# Fitting an antibody to the helical face of an acyl carrier protein

The surface this antibody Fv covers on a betaproteobacterial acyl carrier protein centres on one helix, hydrophobic at its start and acidic toward its end. The loop that follows and an arginine on a neighbouring helix complete the site. All structures and outcomes here are computed predictions, untested at the bench.

Target sequence: MDILTVIRDFLHDRLEIDPATIQPETTLAELQIDSLMLVELIFECEDKFHVTFERDTPAPKNIGELVVIVEEFIAESKKTEQT

Starting Fv: VH: EVQLVESGGGLVQPDGSLRLSCAVSGYSISGGGRWNWIRQAPGKGLEWVASVLDEDNIKYNPSVKGRITISRDDSKNTFYLQMNSLRAEDTAVYYCAREMEDVKAGAFDVWGQGTLVTVSS VL: DIQLTQSPSSLSASVGDRVTITCRASQSLALYDVLLLNWYQQKPGKAPKLLIYAASYLASGVPSRFSGSGSGTDFTLTISSLQPEDFATYYCQQGYEPPYTFGQGTKVEIK

Predicted structure:
């Protein structure tokens, strides 16, 4: 499952943001994503990728940083599952 | 409207087993959501017991770990709490609840009416 | 585990009074500035009812006399003008991380 696509779909479906405007360099501020929307997006990623974020994870500033964070938690989940 | 209905409560002897069911209507559990059991001993406060998103994302309160299993059956639109090695302190009303989905704040926005489990001494 | 301590444990107040209930968490409940503390009302023999989510957001159908506020560890539920139907026990609950925990409850009695 492609992480950027999940993020684009969420922002389009929930917040009516045009997926074409969402690139790794796009900041959350540019998309007018407030803290509540960020928490919801993170929890959506938890649901879609079956992971649990560490709650002290620094807030991403742009979409690319969010993708990296999700990739890290997916990798941790697969390591635990395979052990 | 989403409704949750618990069943399977009753009187059980110590060290016994019991399975609680939560039937969901007005929402397909296969579509997502995080499903929970919360209990309340007579005259006491609320205690979260377990949650299930899917088979890879299940969480238990440490107080019940090893004795209690949460599961779901999408074909029956139902989730369950299997309780083993029951003790007197497990006597409580057991509620099933849905975690709020439209704002993911870890809140429980839909509750069943509860089913009483009594562990005799 | 995150402990939630409510104050007071019980109170008695008159119709029309402003009532304040506090909840203190053993650690910050902020995730990206969102305060993951929720409030419930429970009447005898009934399931709890969600009142406030994320510290300050009013749940659907809840009267506007209920409000919530807080910071990372200190939270307040306010009833601006207590009504006879507000006789209940109130619980705070953290949605920050498992195990999700509840405060011990505050019983509100109306005189």
């Amino acid at each position: 499952m492609d992480i950027l696509t999940v993020i684009r779909d969420f922002l389009h479906d929930r917040l009516e943001i045009d997926p074409a405007t969402i690139q790794p360099e796009t900041t959350l501020a540019e998309l007018q994503i407030d803290s509540l929307m960020l928490v919801e997006l993170i929890f959506e990623c938890e649901d879609k990728f079956h992971v649990t974020f560490e709650r002290d994870t620094p807030a991403p500033k742009n979409i690319g940083e969010l993708v990296v964070i999700v990739e890290e938690f997916i990798a941790e989940s697969k390591k635990t599952e395979q052990t | 409207e989403v409704q949750l209905v618990e069943s399977g409560g009753g009187l059980v002897q110590p060290d016994g087993s019991l399975r609680l069911s939560c039937a969901v209507s007005g929402y397909s559990i296969s579509g997502g959501g995080r499903w929970n059991w919360i209990r309340q001993a007579p005259g006491k406060g609320l205690e979260w017991v377990a949650s299930v998103l899917d088979e890879d994302n299940i969480k238990y309160n440490p107080s019940v770990k090893g004795r209690i299993t949460i599961s779901r059956d999408d074909s029956k639109n139902t989730f369950y709490l299997q309780m083993n090695s029951l003790r007197a302190e497990d006597t409580a009303v057991y509620y099933c609840a849905r975690e709020m989905e439209d704002v993911k704040a870890g809140a429980f926005d839909v509750w069943g009416q509860g089913t009483l489990v009594t562990v005799s001494s | 585990d995150i402990q939630l301590t409510q104050s007071p444990s019980s109170l008695s107040a008159s119709v029309g009074d402003r009532v304040t209930i506090t909840c203190r968490a053993s650690q910050s409940l902020a995730l990206y500035d969102v305060l993951l503390l929720n409030w419930y009302q429970q009447k005898p023999g009934k399931a709890p009812k969600l009142l406030i989510y994320a510290a300050s957001y009013l749940a659907s159908g809840v009267p506007s006399r209920f409000s919530g506020s807080g910071s990372g560890t200190d939270f307040t539920l306010t009833i601006s003008s207590l009504q006879p139907e507000d006789f209940a026990t109130y619980y705070c609950q953290q949605g920050y991380e498992p195990p999700y925990t509840f405060g011990q409850g505050t019983k509100v009695e109306i005189k």

Binder residues carry a VH or VL label and are numbered sequentially along each chain; unlabelled residues are the target's. Each variant is compared with the baseline, the best design so far.

## 1. VH E101Q

VH Glu101, in CDR-H3, only grazes Arg14. Predicted affinity is essentially unchanged, and the baseline stays. The glutamine makes a backbone hydrogen bond to Arg14, suggesting that the side-chain charge matters little here.

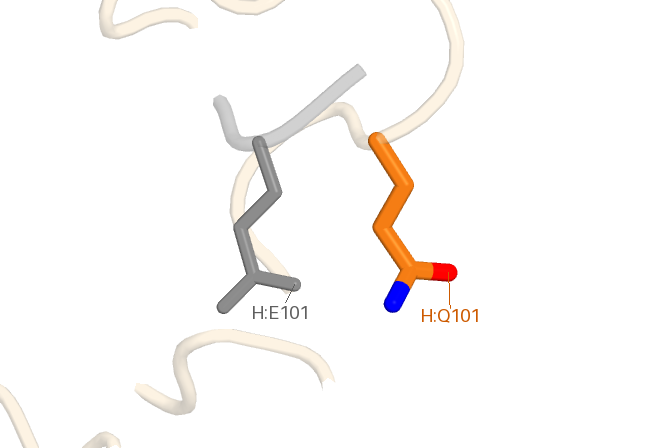
VH E101Q, with the old side chain gray and the new one orange; target residues, blue in the close-ups, are too distant to appear here. Here and below, any dashes link polar atoms that lie close in one sampled model; the discussion ignores those that don't recur across predictions.

## 2. VH R34D

VH Arg34, in CDR-H1, lies at the edge of contact with Asp47. The predicted effect is negative. The aspartate finds no steady partner, although VH Asn57 gains a hydrogen bond to His50. Swapping positive for negative charge near an acidic patch is the likely cost.

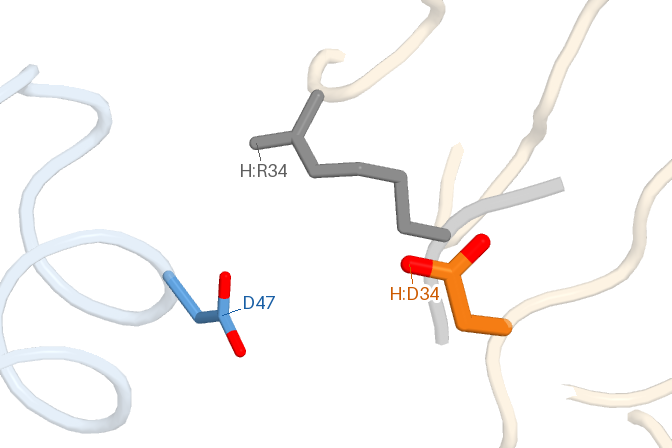
VH R34D beside Asp47.

## 3. VH N57T + VL Y32D + VL D33S

VH Asn57 brushes His50, and VL Asp33 brushes Ser35. VL Tyr32, in CDR-L1, packs against Leu38, Val39, Ile42 and Ala59, with hydrogen bonds from its backbone to Ser35 and to the backbone of Thr57.

Predicted affinity decreases sharply, and no reliable binding mode emerges. I suspect the replacement of a ring by a charge among hydrophobic residues, but the three mutations cannot be separated.

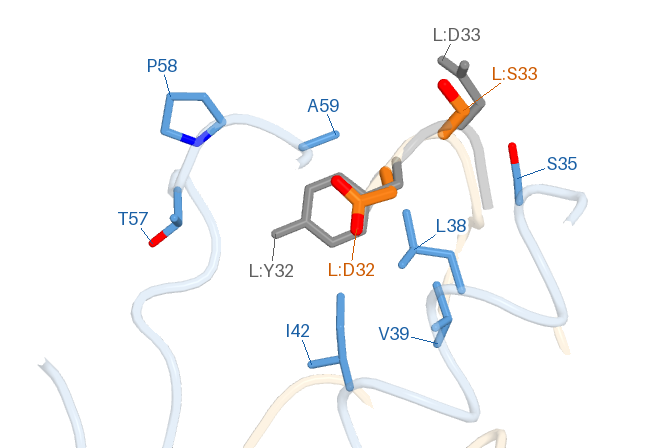
VL Y32D + VL D33S, with Ser35, Leu38, Val39, Ile42 and Thr57 to Ala59.

## 4. VL E97Y

VL Glu97, in CDR-L3, scarcely reaches Arg55. The mutation is predicted to boost binding, and this variant becomes the baseline. The tyrosine lies against Thr52 and Arg55. The gain may come from that packing, from removing a negative charge near an acidic target, or both.

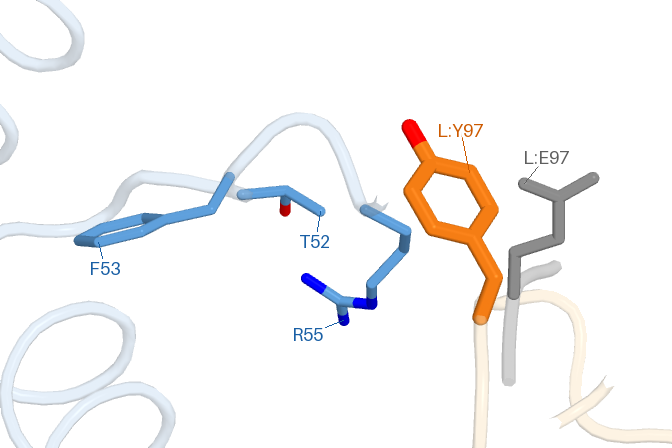
VL E97Y with Thr52, Phe53 and Arg55.

## 5. VH V103T + VL L31V + VL L36M

VH Val103 rests on Leu36. Both VL leucines contact Val39 and Phe43, and VL Leu31 also reaches Arg55. Together, the mutations are predicted to diminish binding.

VL Met36 keeps both partners, but VL Val31 loses Phe43, and VH Thr103 leaves Leu36 and merely skims Glu40. CDR-H3 also loses backbone hydrogen bonds to Arg14 and Glu40. Thinner hydrophobic coverage is a plausible cause, though no single mutation can be blamed.

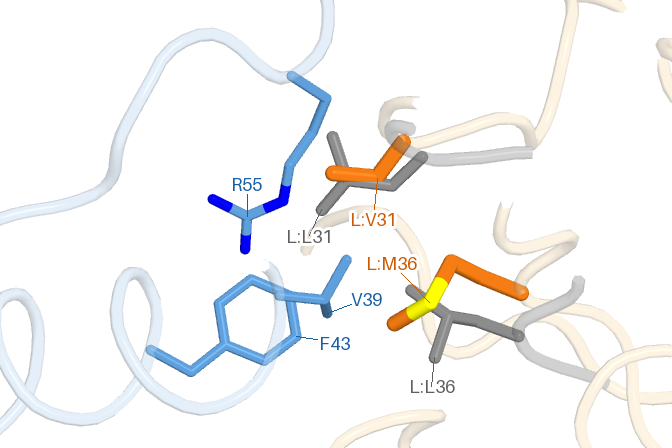
VL L31V + VL L36M with Val39, Phe43 and Arg55.

## 6. VL L31Q

This variant changes only VL Leu31, which touches Val39, Phe43 and Arg55. The predicted effect is strongly negative. Glutamine loses Phe43, and neighbouring VL Tyr32 gives up both hydrogen bonds and a contact with Pro58, while VL Asp33 gains a bond to Ser35. A polar amide probably suits this greasy spot poorly.

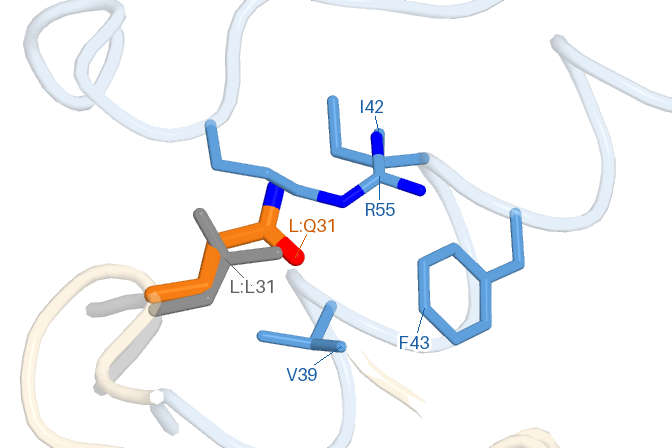
VL L31Q with Val39, Ile42, Phe43 and Arg55.

## 7. VL L31W

Here the same leucine, lying across Val39, Phe43 and Arg55, becomes a large aromatic. Predicted affinity decreases. Tryptophan keeps those partners and adds Ile42 and Phe53, but VL Tyr32 loses Pro58 and its bond to Ser35. The indole may be too bulky to fit without shifting the loop.

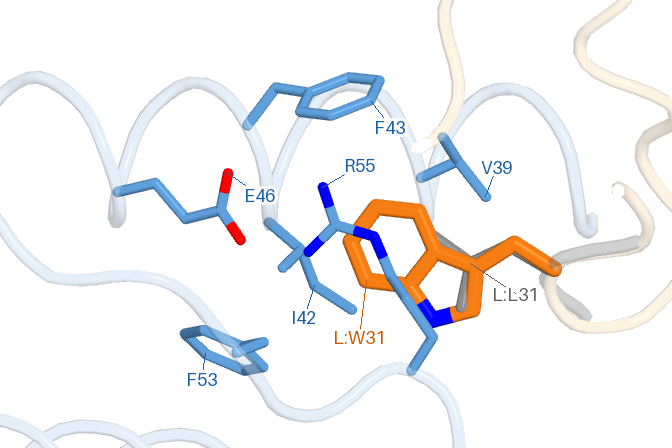
VL L31W with Val39, Ile42, Phe43, Glu46, Phe53 and Arg55.

## 8. VH L53F + VL Y32G + VL Y57E

VH Leu53 leans on Asp47 and VL Tyr57 on Leu36, while VL Tyr32 spans the helix and the loop at Thr57 to Ala59. The combination is predicted to diminish binding severely, leaving no trustworthy model of the complex. Removing two contacting rings could explain this, but the individual contributions are unknown.

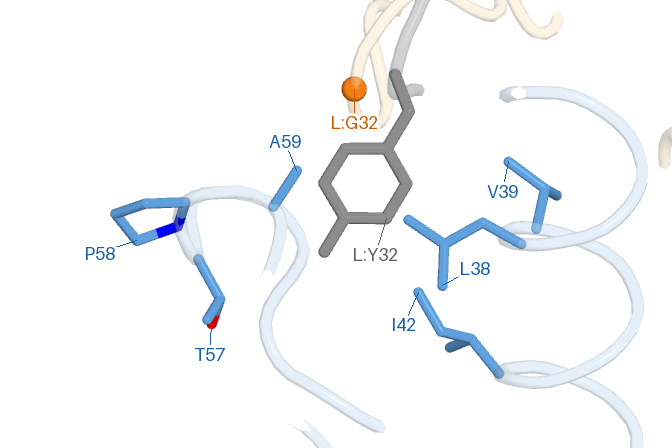
VL Y32G with Leu38, Val39, Ile42 and Thr57 to Ala59.

## 9. VL Y32R

Now VL Tyr32 alone is mutated, where it sits among Leu38, Val39, Ile42, Pro58 and Ala59. Predicted affinity decreases steeply, and the Fv cannot be placed with confidence. This isolates the tyrosine's importance. Arginine has the reach, but presumably its charged tip cannot replace a ring in so nonpolar a setting.

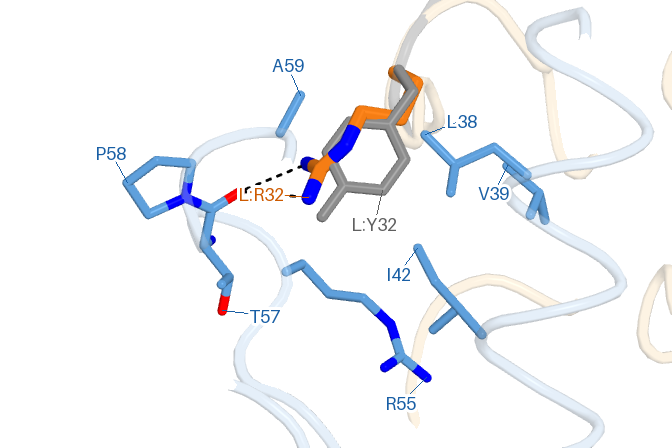
VL Y32R with Leu38, Val39, Ile42, Arg55 and Thr57 to Ala59.

## 10. VH A105L

VH Ala105, in CDR-H3, has no consistent contact with the target. The predicted effect is positive, so the leucine joins VL Tyr97 in the baseline. It reaches Leu36, Val39 and Glu40, while VH Val103 lets go of Leu36. The longer side chain probably fills space over the hydrophobic stretch that alanine left empty.

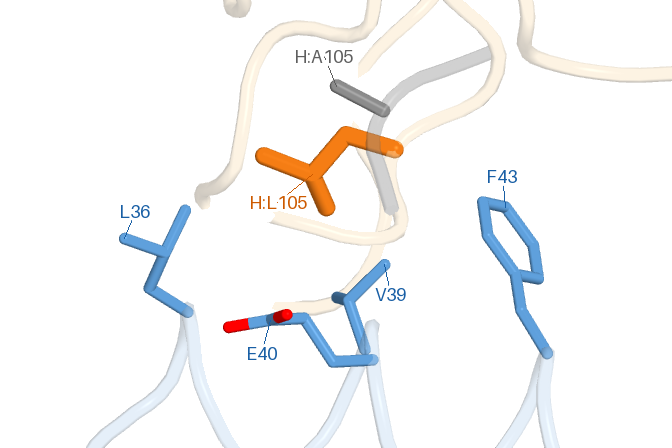
VH A105L with Leu36, Val39, Glu40 and Phe43.

## 11. VH N57M + VH E101I + VL L36Y

In this baseline, VH Asn57 hydrogen-bonds to His50 and the Asp47 backbone. The VH Glu101 backbone bonds to Arg14, and VL Leu36 covers Val39 and Phe43. The predicted effect is negative, and large.

Methionine still touches His50 but makes neither hydrogen bond, isoleucine loses Arg14, and tyrosine retains the leucine's partners. VH Lys104 also loses its hold on Glu40 and its packing against Glu44. The missing polar contacts may be responsible, though the mutations are confounded.

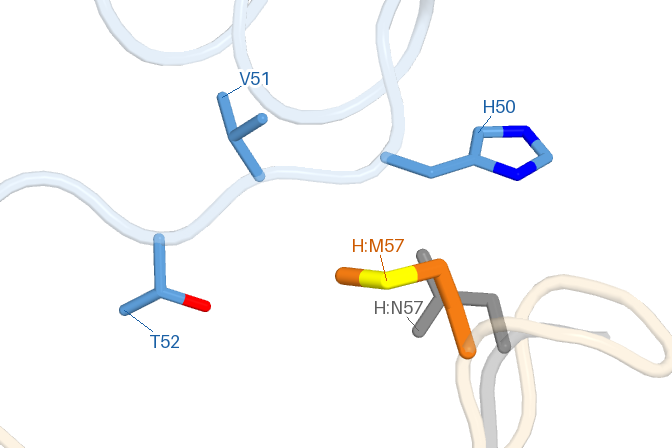
VH N57M with His50, Val51 and Thr52, the old binder superimposed on the new pose.

## 12. VH L53W

VH Leu53, in CDR-H2, sits against Asp47. Tryptophan here is predicted to diminish binding. It gains no partner beyond Asp47, and VH Lys104 stops packing against Glu40 and Glu44. The extra bulk may nudge VH out of its fit with the helix.

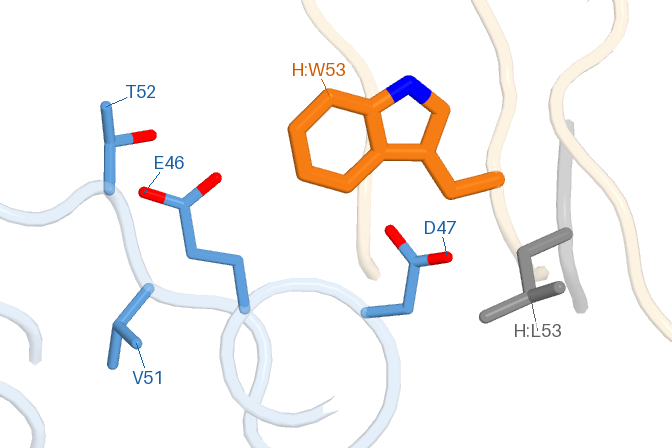
VH L53W with Glu46, Asp47, Val51 and Thr52.

## 13. VL L31M

VL Leu31 still contacts Val39, Phe43 and Arg55. With methionine, predicted affinity holds about steady, and the baseline keeps leucine. All three contacts survive and Ile42 is added. Set beside glutamine and tryptophan, this suggests a preference for a medium-sized hydrophobic side chain.

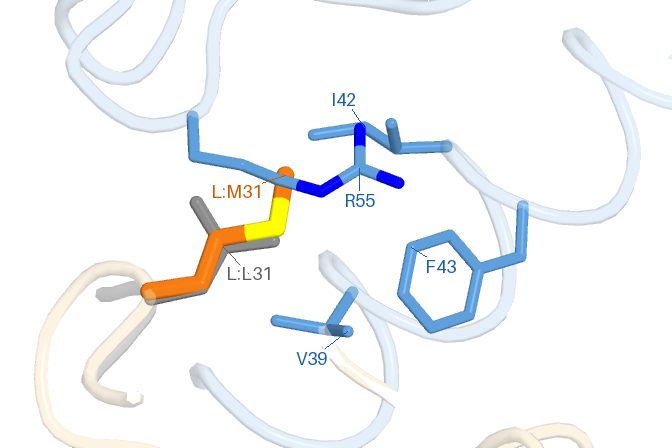
VL L31M with Val39, Ile42, Phe43 and Arg55.

## 14. VH D56L

VH Asp56, in CDR-H2, makes only glancing contact with His50. Predicted affinity decreases with leucine. It packs against His50, but VH Asn57 loses its own packing there, so the leucine may simply displace a better-suited neighbour.

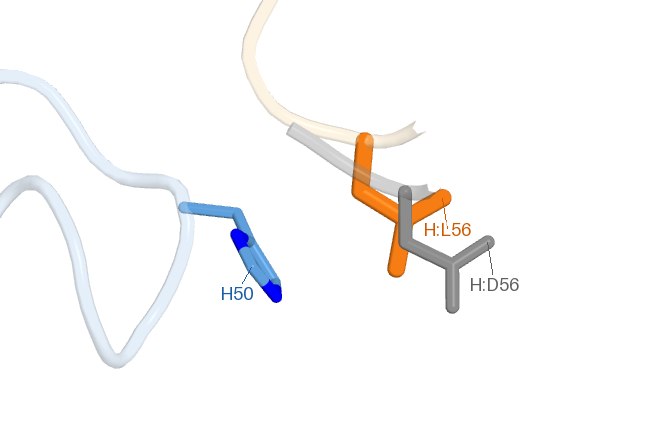
VH D56L beside His50.

## 15. VH D56S

The same aspartate on the fringe of His50 now becomes serine. The predicted effect is neutral, and the baseline is unchanged. Serine touches His50 just as lightly. The charge appears dispensable, so leucine's penalty more likely reflects its bulk or hydrophobicity.

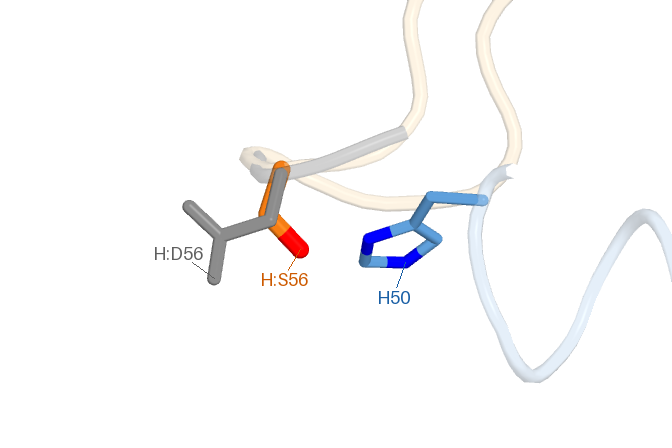
VH D56S beside His50.

## 16. VH G106R + VL L31M + VL Y97T

VH Gly106 hardly touches Phe43. VL Leu31 contacts Val39, Phe43 and Arg55, and VL Tyr97 lies on Thr52 and Arg55. Predicted affinity increases, and all three mutations are kept.

VH Arg106 lies along Phe43 and forms salt bridges with Glu46 and Asp47. VL Met31 holds Val39 and Phe43, while VL Thr97 only skims Thr52 and Glu54. VL Tyr32 trades its earlier hydrogen bonds and Pro58 for a new bond to Thr57 and contact with Pro60, and VL Asp33 bonds to Ser35.

The arginine is an appealing explanation, since methionine alone was neutral and threonine sheds packing, but it was never tried by itself.

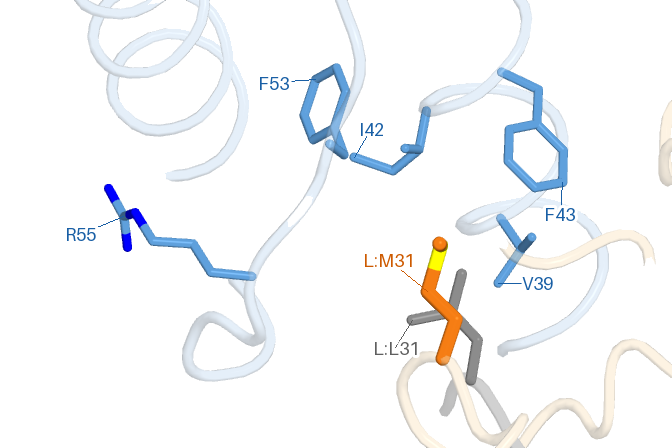
VL L31M with Val39, Ile42, Phe43, Phe53 and Arg55.

## What this target wants

Variant 16 is the best overall, with a confidently modelled interface and predicted binding far better than at the start. It carries VH A105L + VH G106R + VL L31M + VL E97T.

Final Fv: VH: EVQLVESGGGLVQPDGSLRLSCAVSGYSISGGGRWNWIRQAPGKGLEWVASVLDEDNIKYNPSVKGRITISRDDSKNTFYLQMNSLRAEDTAVYYCAREMEDVKLRAFDVWGQGTLVTVSS VL: DIQLTQSPSSLSASVGDRVTITCRASQSLAMYDVLLLNWYQQKPGKAPKLLIYAASYLASGVPSRFSGSGSGTDFTLTISSLQPEDFATYYCQQGYTPPYTFGQGTKVEIK

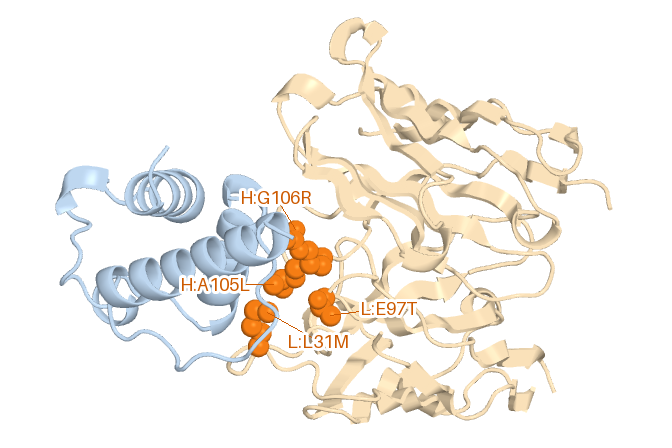
The final complex, with the target pale blue, the binder pale orange and side chains that differ from the start as orange spheres.

The predictions favor hydrophobic cover over Leu36, Val39 and Phe43, supplied by VH Leu105, leucine or methionine at VL 31, and VL Val34, Leu36 and Tyr57. They strongly favor keeping VL Tyr32 between the helix and the following loop.

At the acidic end, the favored design presents positive charge: VH Arg34, Lys104 and Arg106 form salt bridges across Glu44, Glu46 and Asp47. Hydrogen bonds secure the rim, from VH Asn57 to the Asp47 backbone and from the CDR-H3 backbone to Arg14. VH 56 accepts aspartate or serine, and VL 97 improved when tyrosine replaced glutamate, though its ring is absent from the best design.

The predictions disfavor aspartate at VH 34, charge at VL 32, glutamine at VL 31, leucine at VH 56, and tryptophan at VL 31 or VH 53. Added bulk pays where there seems to be room, as at VH 105, and tends to cost where it disturbs a neighbour's contacts.